Target, an Rrf2 family transcriptional regulator from Bacillota: MKISAKGRYAIVAMIEMAIHYKDQQTLSLVTLSERLDISKIYLEQVFTLLKKQALVNAIKGSHGGYYLSKKPKEITLLEIMKATEAGLFEGTNETTSIKAPETEVVLIRQVYQPLDEAIEQYLSGKTLEDLQNEVESLRSKNTNMYYI

Starting design, an 87-residue minibinder: SEEEENLAKAKKVIAKLEELMAGVGENPEGLLEDLEELAKEFDREEKDALFHFFEDYADENYEVLEGELGINTEEVAAGLKKYIKNN

Structure prediction before any mutation:
């Protein structure tokens, strides 16, 4: 499985948002762009999707930016992925439903559905706080010389 | 507003990229050179965005670009990123 570029950048941006959550800090896209080396124009596209799914809120104006809509422990990786991966849970195209319909049923029941369920279970069991804590743990072990 | 500006620039970059990619089948080997030429039409922020929008396009069109046209999309993306950083 390959996570799209949009999904990868969304997860990275959301982790950065979580790190600043306790400061109740609104982060501008300029600040996020500089910290993460991701285009501000592109981040706007990503944050539009995240806002549509109520994961972030915007504050307009010259001092505007984004902040998390709820606590990092309340945001699942599944929610982030659903917001940015348009095809993540799209149905798989039919392969042989006309010529070998019994084979197609086996593909659906024994391959596609169990994989989708496993993916959903894993993603719903991971929170933004889990990811944030691991990043902060690694940063603590790699003292000061290895900032990203 | 800054949001409206960013969205307008995004629409411009995406539209130009899609226009370029609609003709990619005519000269697939020239894609990186065509993207570099497109980048010259853009300001710094738009250039940086072009890279990310190309990554998105490549994700969405992988079967056509790699499967049908034989384009190594990761290699093109890496070359474009390097070009934009240097120009």
């Amino acid at each position: 499985m390959k996570i799209s570029a949009k999904g990868r950048y969304a997860i990275v941006a959301m982790i950065e948002m979580a790190i600043h959550y306790k400061d109740q800090q609104t982060l501008s896209l300029v600040t996020l762009s500089e910290r993460l080396d991701i285009s501000k124009i592109y981040l706007e596209q990503v944050f539009t999707l995240l806002k549509k799914q109520a994961l972030v809120n915007a504050i307009k104006g010259s001092h505007g930016g984004y902040y998390l809509s709820k606590k990092p422990k309340e945001i699942t990786l599944l929610e982030i992925m659903k917001a940015t991966e348009a095809g993540l849970f799209e149905g798989t195209n039919e392969t042989t439903s006309i010529k070998a319909p019994e084979t197609e049923v086996v593909l659906i029941r024994q391959v596609y559905q169990p994989l989708d369920e496993a993916i959903e279970q894993y993603l719903s069991g991971k929170t933004l706080e889990d990811l944030q804590n691991e990043v902060e743990s690694l940063r603590s072990k790699n003292t000061n010389m290895y900032y990203i | 507003s800054e949001e409206e500006e960013n969205l307008a620039k995004a629409k411009k970059v995406i539209a130009k990229l899609e226009e370029l990619m609609a003709g990619v089948g005519e000269n697939p080997e020239g894609l990186l050179e065509d993207l570099e030429e497109l980048a010259k039409e853009f300001d710094r922020e738009e250039k940086d965005a072009l890279f990310h929008f190309f990554e998105d396009y490549a994700d969405e069109n992988y079967e056509v670009l790699e499967g049908e046209l034989g384009i190594n999309t990761e290699e093109v993306a890496a070359g474009l990123k390097k070009y934009i950083k240097n120009n």

The site is mostly helical. One part of the target presents K2, S4, A5, K6, R8 and Y9, and another runs from the D37–S39 loop through K40, I41, Y42, E44 and Q45 to K51. The binder meets it mainly with helices 1 and 3, with helix 4 adding salt bridges. All structures and binding outcomes here are computed by a model, not measured. Each mutant is built on the best design so far and compared with it.

The first mutant combines E46Y and D56F in helix 3, and computed binding goes down sharply. Y46 rests against target I41, which E46 only grazed. D56, however, had a salt bridge to target K6 and a hydrogen bond to target Y42, and phenylalanine can make neither, leaving it merely leaning on K6. Losing those bonds is a plausible cause, though the two mutations cannot be separated.

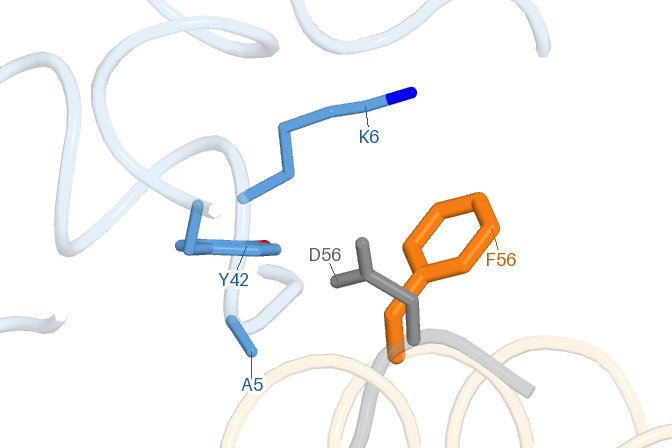
D56F beside target A5, K6 and Y42, with the old side chain in gray, the new one in orange and target residues in blue. Dashes in these pictures mark polar contacts in a single prediction; the discussion ignores those that don't recur across predictions.

F51I leaves the prediction about where it was. Binder F51 only brushes target Y9, and isoleucine makes no consistent contact, so this ring seems to add little to the interface. The starting design stays.

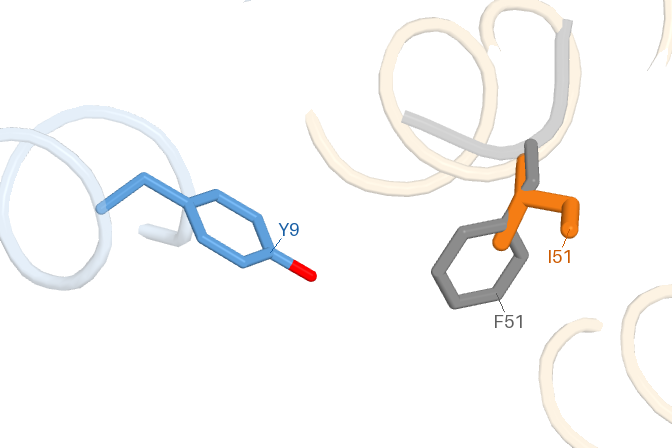
F51I shown with target Y9.

With E2Q, in helix 1, computed binding again holds level. Removing the charge reduces a salt bridge with target K40 to a faint contact, and binder K85 loses its bridge to target D37. Exposed ion pairs compete with water and are often worth little, which may apply here. The mutation is not kept.

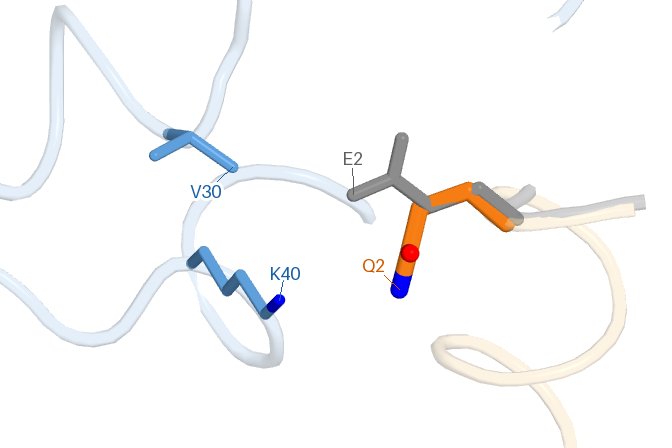
E2Q near target V30 and K40.

E55M, in helix 3, is a predicted gain. The glutamate lay against target A5, formed a salt bridge with target R8 and hydrogen-bonded to target Y9. Methionine keeps only the A5 contact, while binder N6 picks up target I41 and a few contacts elsewhere disappear. The contacts do not readily explain the gain, though an uncharged side chain may be cheaper to shield from water here. This becomes the best design so far.

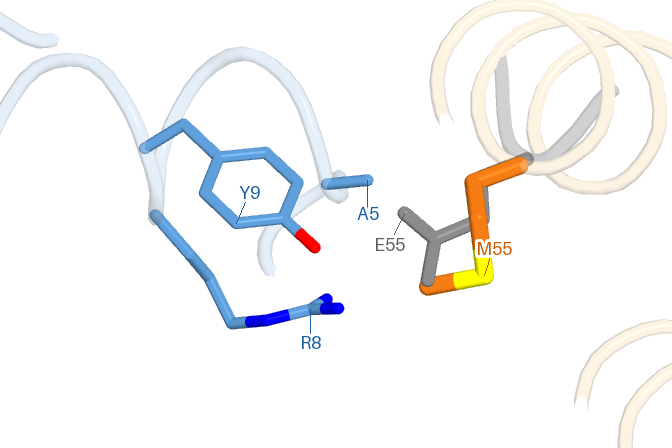
E55M with target A5, R8 and Y9.

The F53W mutant underperforms in silico by a wide margin. Binder F53 sits against target Y42 and Q45, and tryptophan keeps both, reaches target I41 and hydrogen-bonds to Q45. Over in helix 1, though, binder E3 and N6 no longer nestle against target E44, and E3 loses its salt bridge to target K51. The larger ring probably nudges that helix out of position, at a cost its own new contacts cannot repay.

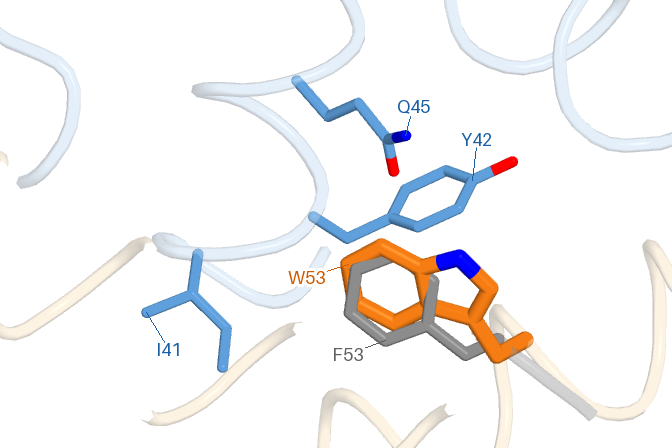
F53W against target I41, Y42 and Q45.

H52F is expected to enhance affinity. The histidine lies among target Y9, I38, S39 and Y42, and phenylalanine touches the same residues, while binder F53 regains target I41. Two tyrosines and an isoleucine make a largely hydrophobic pocket, which likely prefers a nonpolar ring to a polar imidazole. The best design so far now carries F52 and M55.

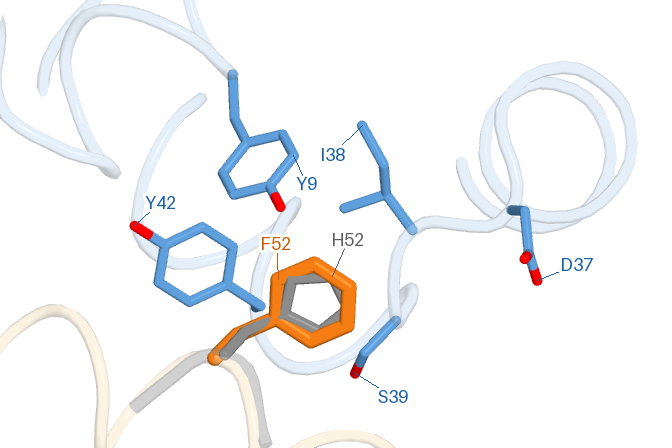
H52F among target Y9, D37, I38, S39 and Y42.

Adding M55Q and K81R gives a mutant that is superior by the score. Q55 stays on target A5 and also lies against target Y9, restoring the hydrogen bond to it without bringing back a charge. In helix 4, K81 had no lasting contact, whereas arginine's broad guanidinium group forms a salt bridge with target D37 and a hydrogen bond to its backbone. Either mutation or both could be responsible, and both are carried forward with F52.

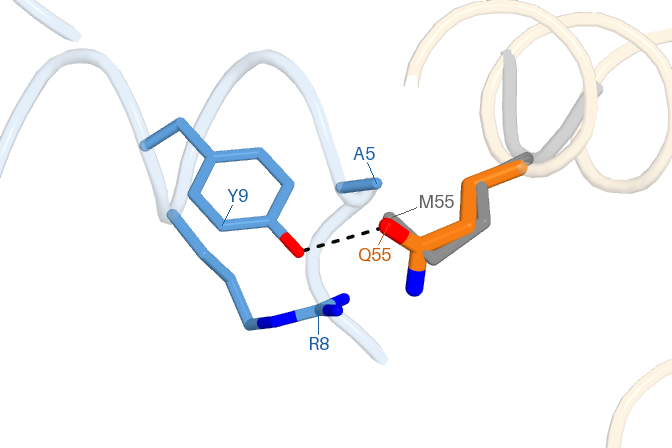
M55Q next to target A5, R8 and Y9.

E45V with E60P brings a large predicted loss. The model cannot place this binder reliably, so there are no new contacts to interpret. Valine cannot replace the salt bridge from binder E45 to target K40. Binder E60 hardly met target K6, but proline lacks a backbone NH and could disrupt helix 3. Either may be to blame, and both are dropped.

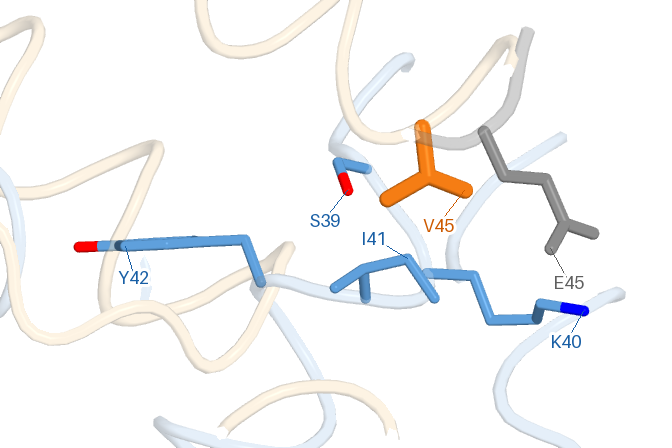
E45V, laid onto the earlier design's pose, with target S39, K40, I41 and Y42.

Computed binding also falls steeply for F53D with Q55E. Aspartate hydrogen-bonds to target Q45 and still touches target Y42, but replaces a broad hydrophobic face with a small charged group. E55 recovers the salt bridge to target R8, while binder N6 loses target I41 and its hydrogen bond to target E44. I suspect the missing ring, although the earlier gain from replacing E55 suggests that glutamate could share the cost.

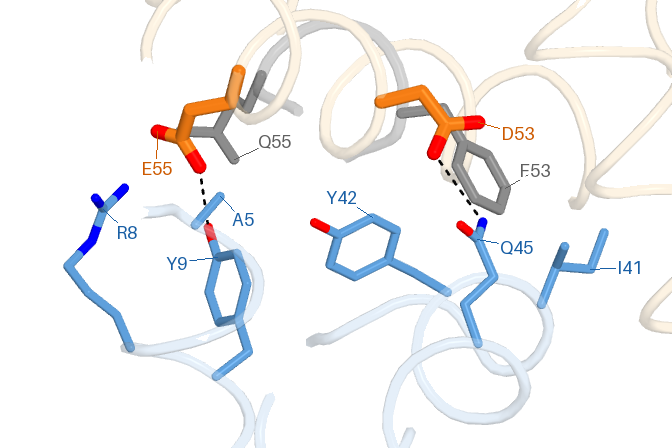
Q55E and F53D with target A5, R8, Y9, I41, Y42 and Q45.

F52V is far inferior by the score. Valine still reaches target Y9 and Y42 but falls short of target I38 and S39. Binder Q55 also lies less snugly on Y9, and binder R81 loses its hydrogen bond to the target D37 backbone. Hydrophobicity alone appears insufficient when the side chain is too small for the pocket.

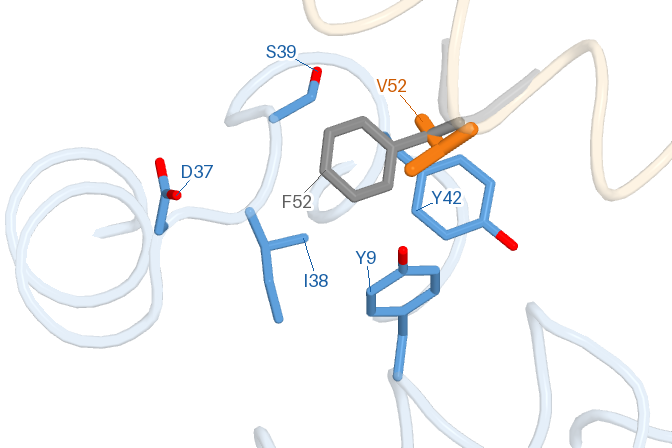
F52V with target Y9, D37, I38, S39 and Y42.

F52M is expected to reduce affinity too, though less drastically. Methionine is long enough to reach target Y9, I38, S39 and Y42, just as phenylalanine does, yet binder Q55 and R81 loosen as they did with valine. A flexible chain presumably fills the space less well than a flat, rigid ring between aromatic neighbours. F52 stays.

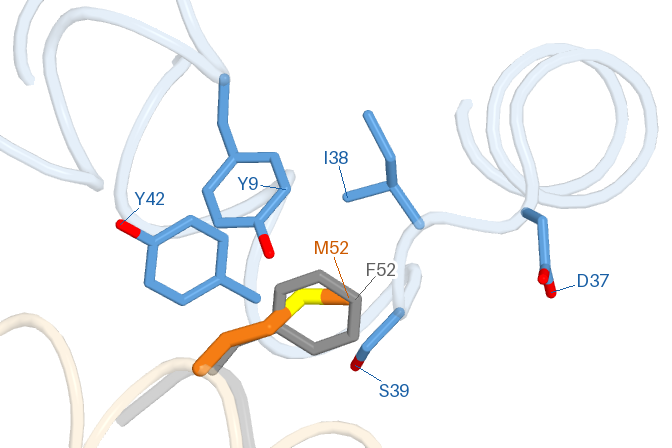
F52M beside target Y9, D37, I38, S39 and Y42.

For F52S, the predicted loss is large. Of the pocket residues, serine touches only target Y42, and the hydrogen bond from binder R81 to the target backbone goes again. A small polar side chain offers neither the volume nor the nonpolar surface this pocket seems to need.

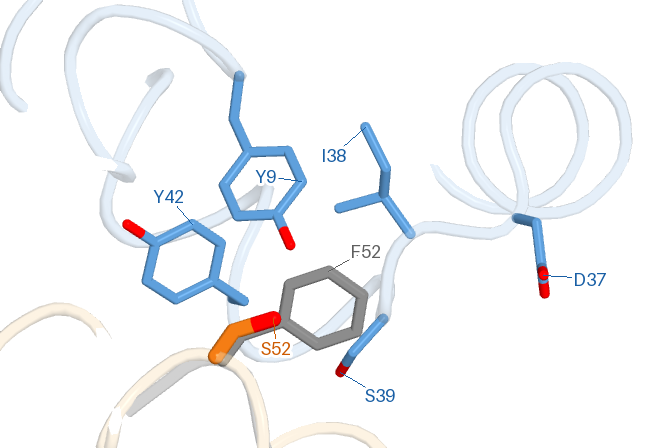
F52S alongside target Y9, D37, I38, S39 and Y42.

E60D makes no appreciable difference in silico. The shorter acid gives up a marginal contact with target K6, and binder D56 loses its salt bridge to that lysine. So the D56 bridge looks dispensable by itself, and its loss is unlikely to be the whole story of the E46Y/D56F mutant. The best design so far is unchanged.

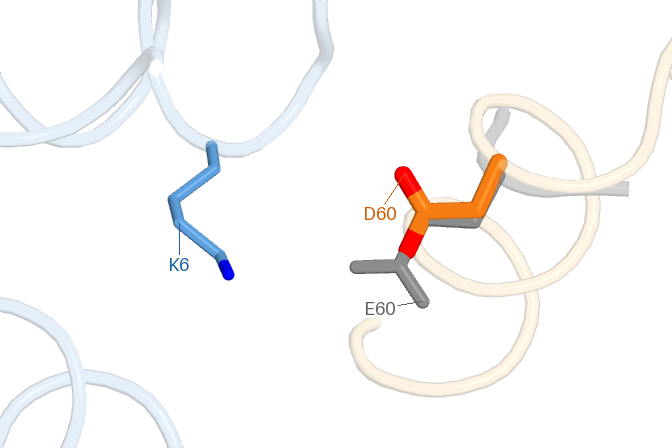
E60D near target K6.

A10S with E68Q is likewise a tie by the score. Serine keeps alanine's contact with target Q45 and adds a hydrogen bond, which may simply replace one that water would supply. Binder position 68 stays clear of the target with either side chain. Neither mutation is adopted.

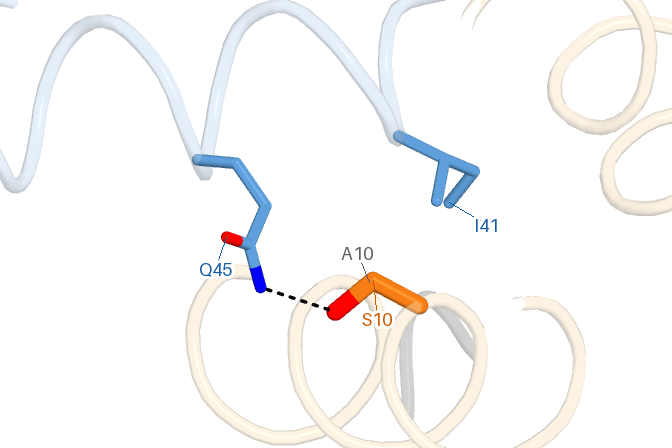
A10S with target I41 and Q45.

Pairing K9I with K85N leaves computed binding essentially flat. Isoleucine lies against target I41 as the lysine did, so the more hydrophobic side chain finds no new partner. N85 gives up the salt bridge to target D37, perhaps cheaply because binder R81 still holds that residue. This pair is not kept either.

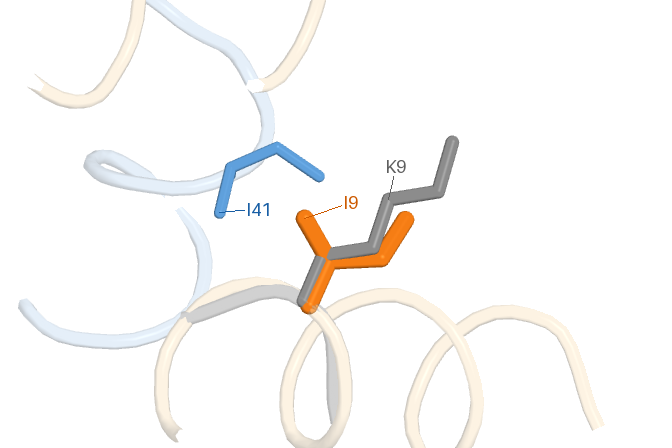
K9I against target I41.

The mutant carrying N6K and F52A underperforms heavily in silico, and its position on the target is too uncertain to read contacts from. Binder N6 had fitted among target K40, I41 and E44, hydrogen-bonding to E44, and a lysine there would bring extra length and a positive charge close to K40. Alanine would leave the pocket around binder position 52 mostly empty. Given the valine and serine results, that could be enough, so the effect of N6K remains unknown.

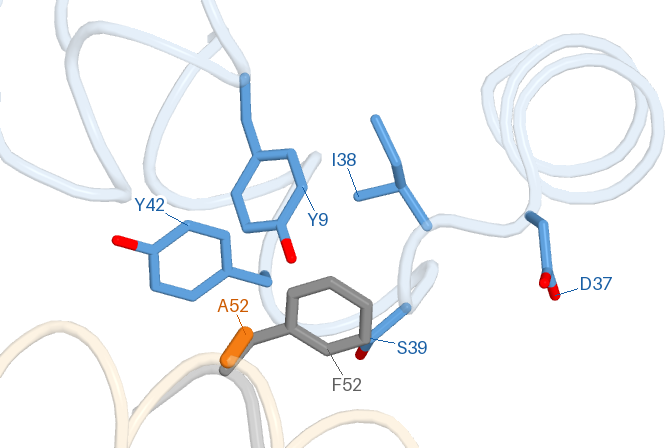
F52A with target Y9, D37, I38, S39 and Y42.

A10V together with F52Q is inferior by the score. Glutamine hydrogen-bonds to target Y9 and the target S39 backbone, but no longer reaches target I38. Valine touches target I41 as well as Q45, while binder E3 comes away from target E44 and K51. A polar group in the pocket and extra bulk under helix 1 are both reasonable suspects, and the new hydrogen bonds do not rescue the pair.

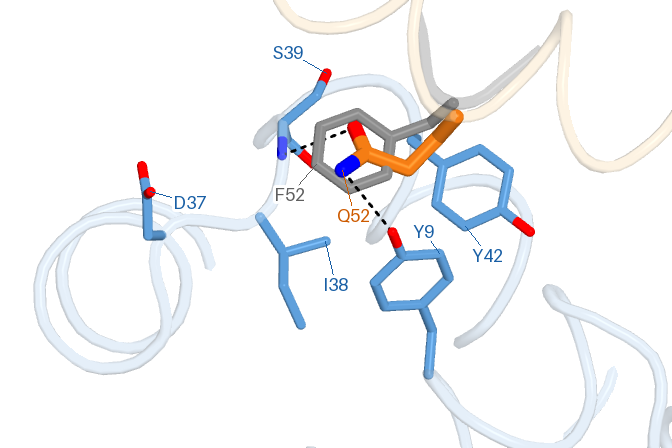
F52Q among target Y9, D37, I38, S39 and Y42.

With A10I and E45D, computed binding goes down. Binder D45 preserves the salt bridge to target K40, while isoleucine trades alanine's contact with target Q45 for one with target I41. Binder E2 loses its bridge to K40, and binder E3 again pulls away from target E44 and K51. Seeing E3 shift with both valine and isoleucine suggests that branched side chains at position 10 displace helix 1, although neither was tested alone.

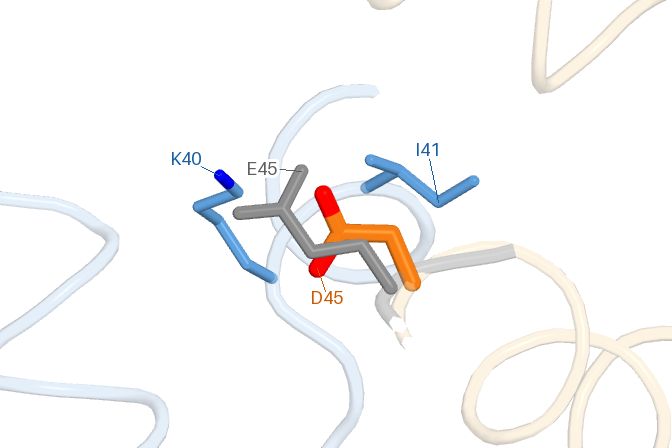
E45D beside target K40 and I41.

The best design overall carries H52F, E55Q and K81R. It is far superior to the start by the score, and its interface is modelled with confidence.

Its sequence is: SEEEENLAKAKKVIAKLEELMAGVGENPEGLLEDLEELAKEFDREEKDALFFFFQDYADENYEVLEGELGINTEEVAAGLRKYIKNN

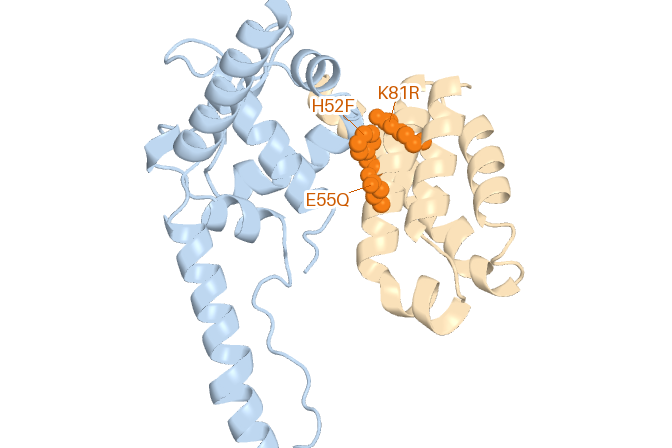
The whole final complex, with the target in pale blue, the binder in pale orange and side chains that differ from the start as orange spheres.

For this target, the predictions favor a pair of phenylalanines on binder helix 3. F52 fills the pocket formed by target Y9, I38, S39 and Y42, where histidine and methionine do less well and valine and serine do far worse. F53 covers target Y42 and Q45, where tryptophan appears too large and aspartate is suspect.

Around that core, the favored design has an uncharged side chain at binder position 55, with glutamine reaching target A5 and Y9, and an arginine at 81 gripping target D37, though those two were introduced together. It keeps D56 hydrogen-bonded to target Y42, an acid at 45 facing target K40, and N6 against target I41 and E44, all sensible choices whose individual worth is untested. Position 10 seems best left small, as alanine or serine.

The predictions argue against shrinking F52 or adding bulk that moves helix 1, and proline in helix 3 is a risk. Outer salt bridges, such as those from binder E2 and K85, appear expendable, and extra hydrogen bonds do not seem to make up for a poorer fit at the centre.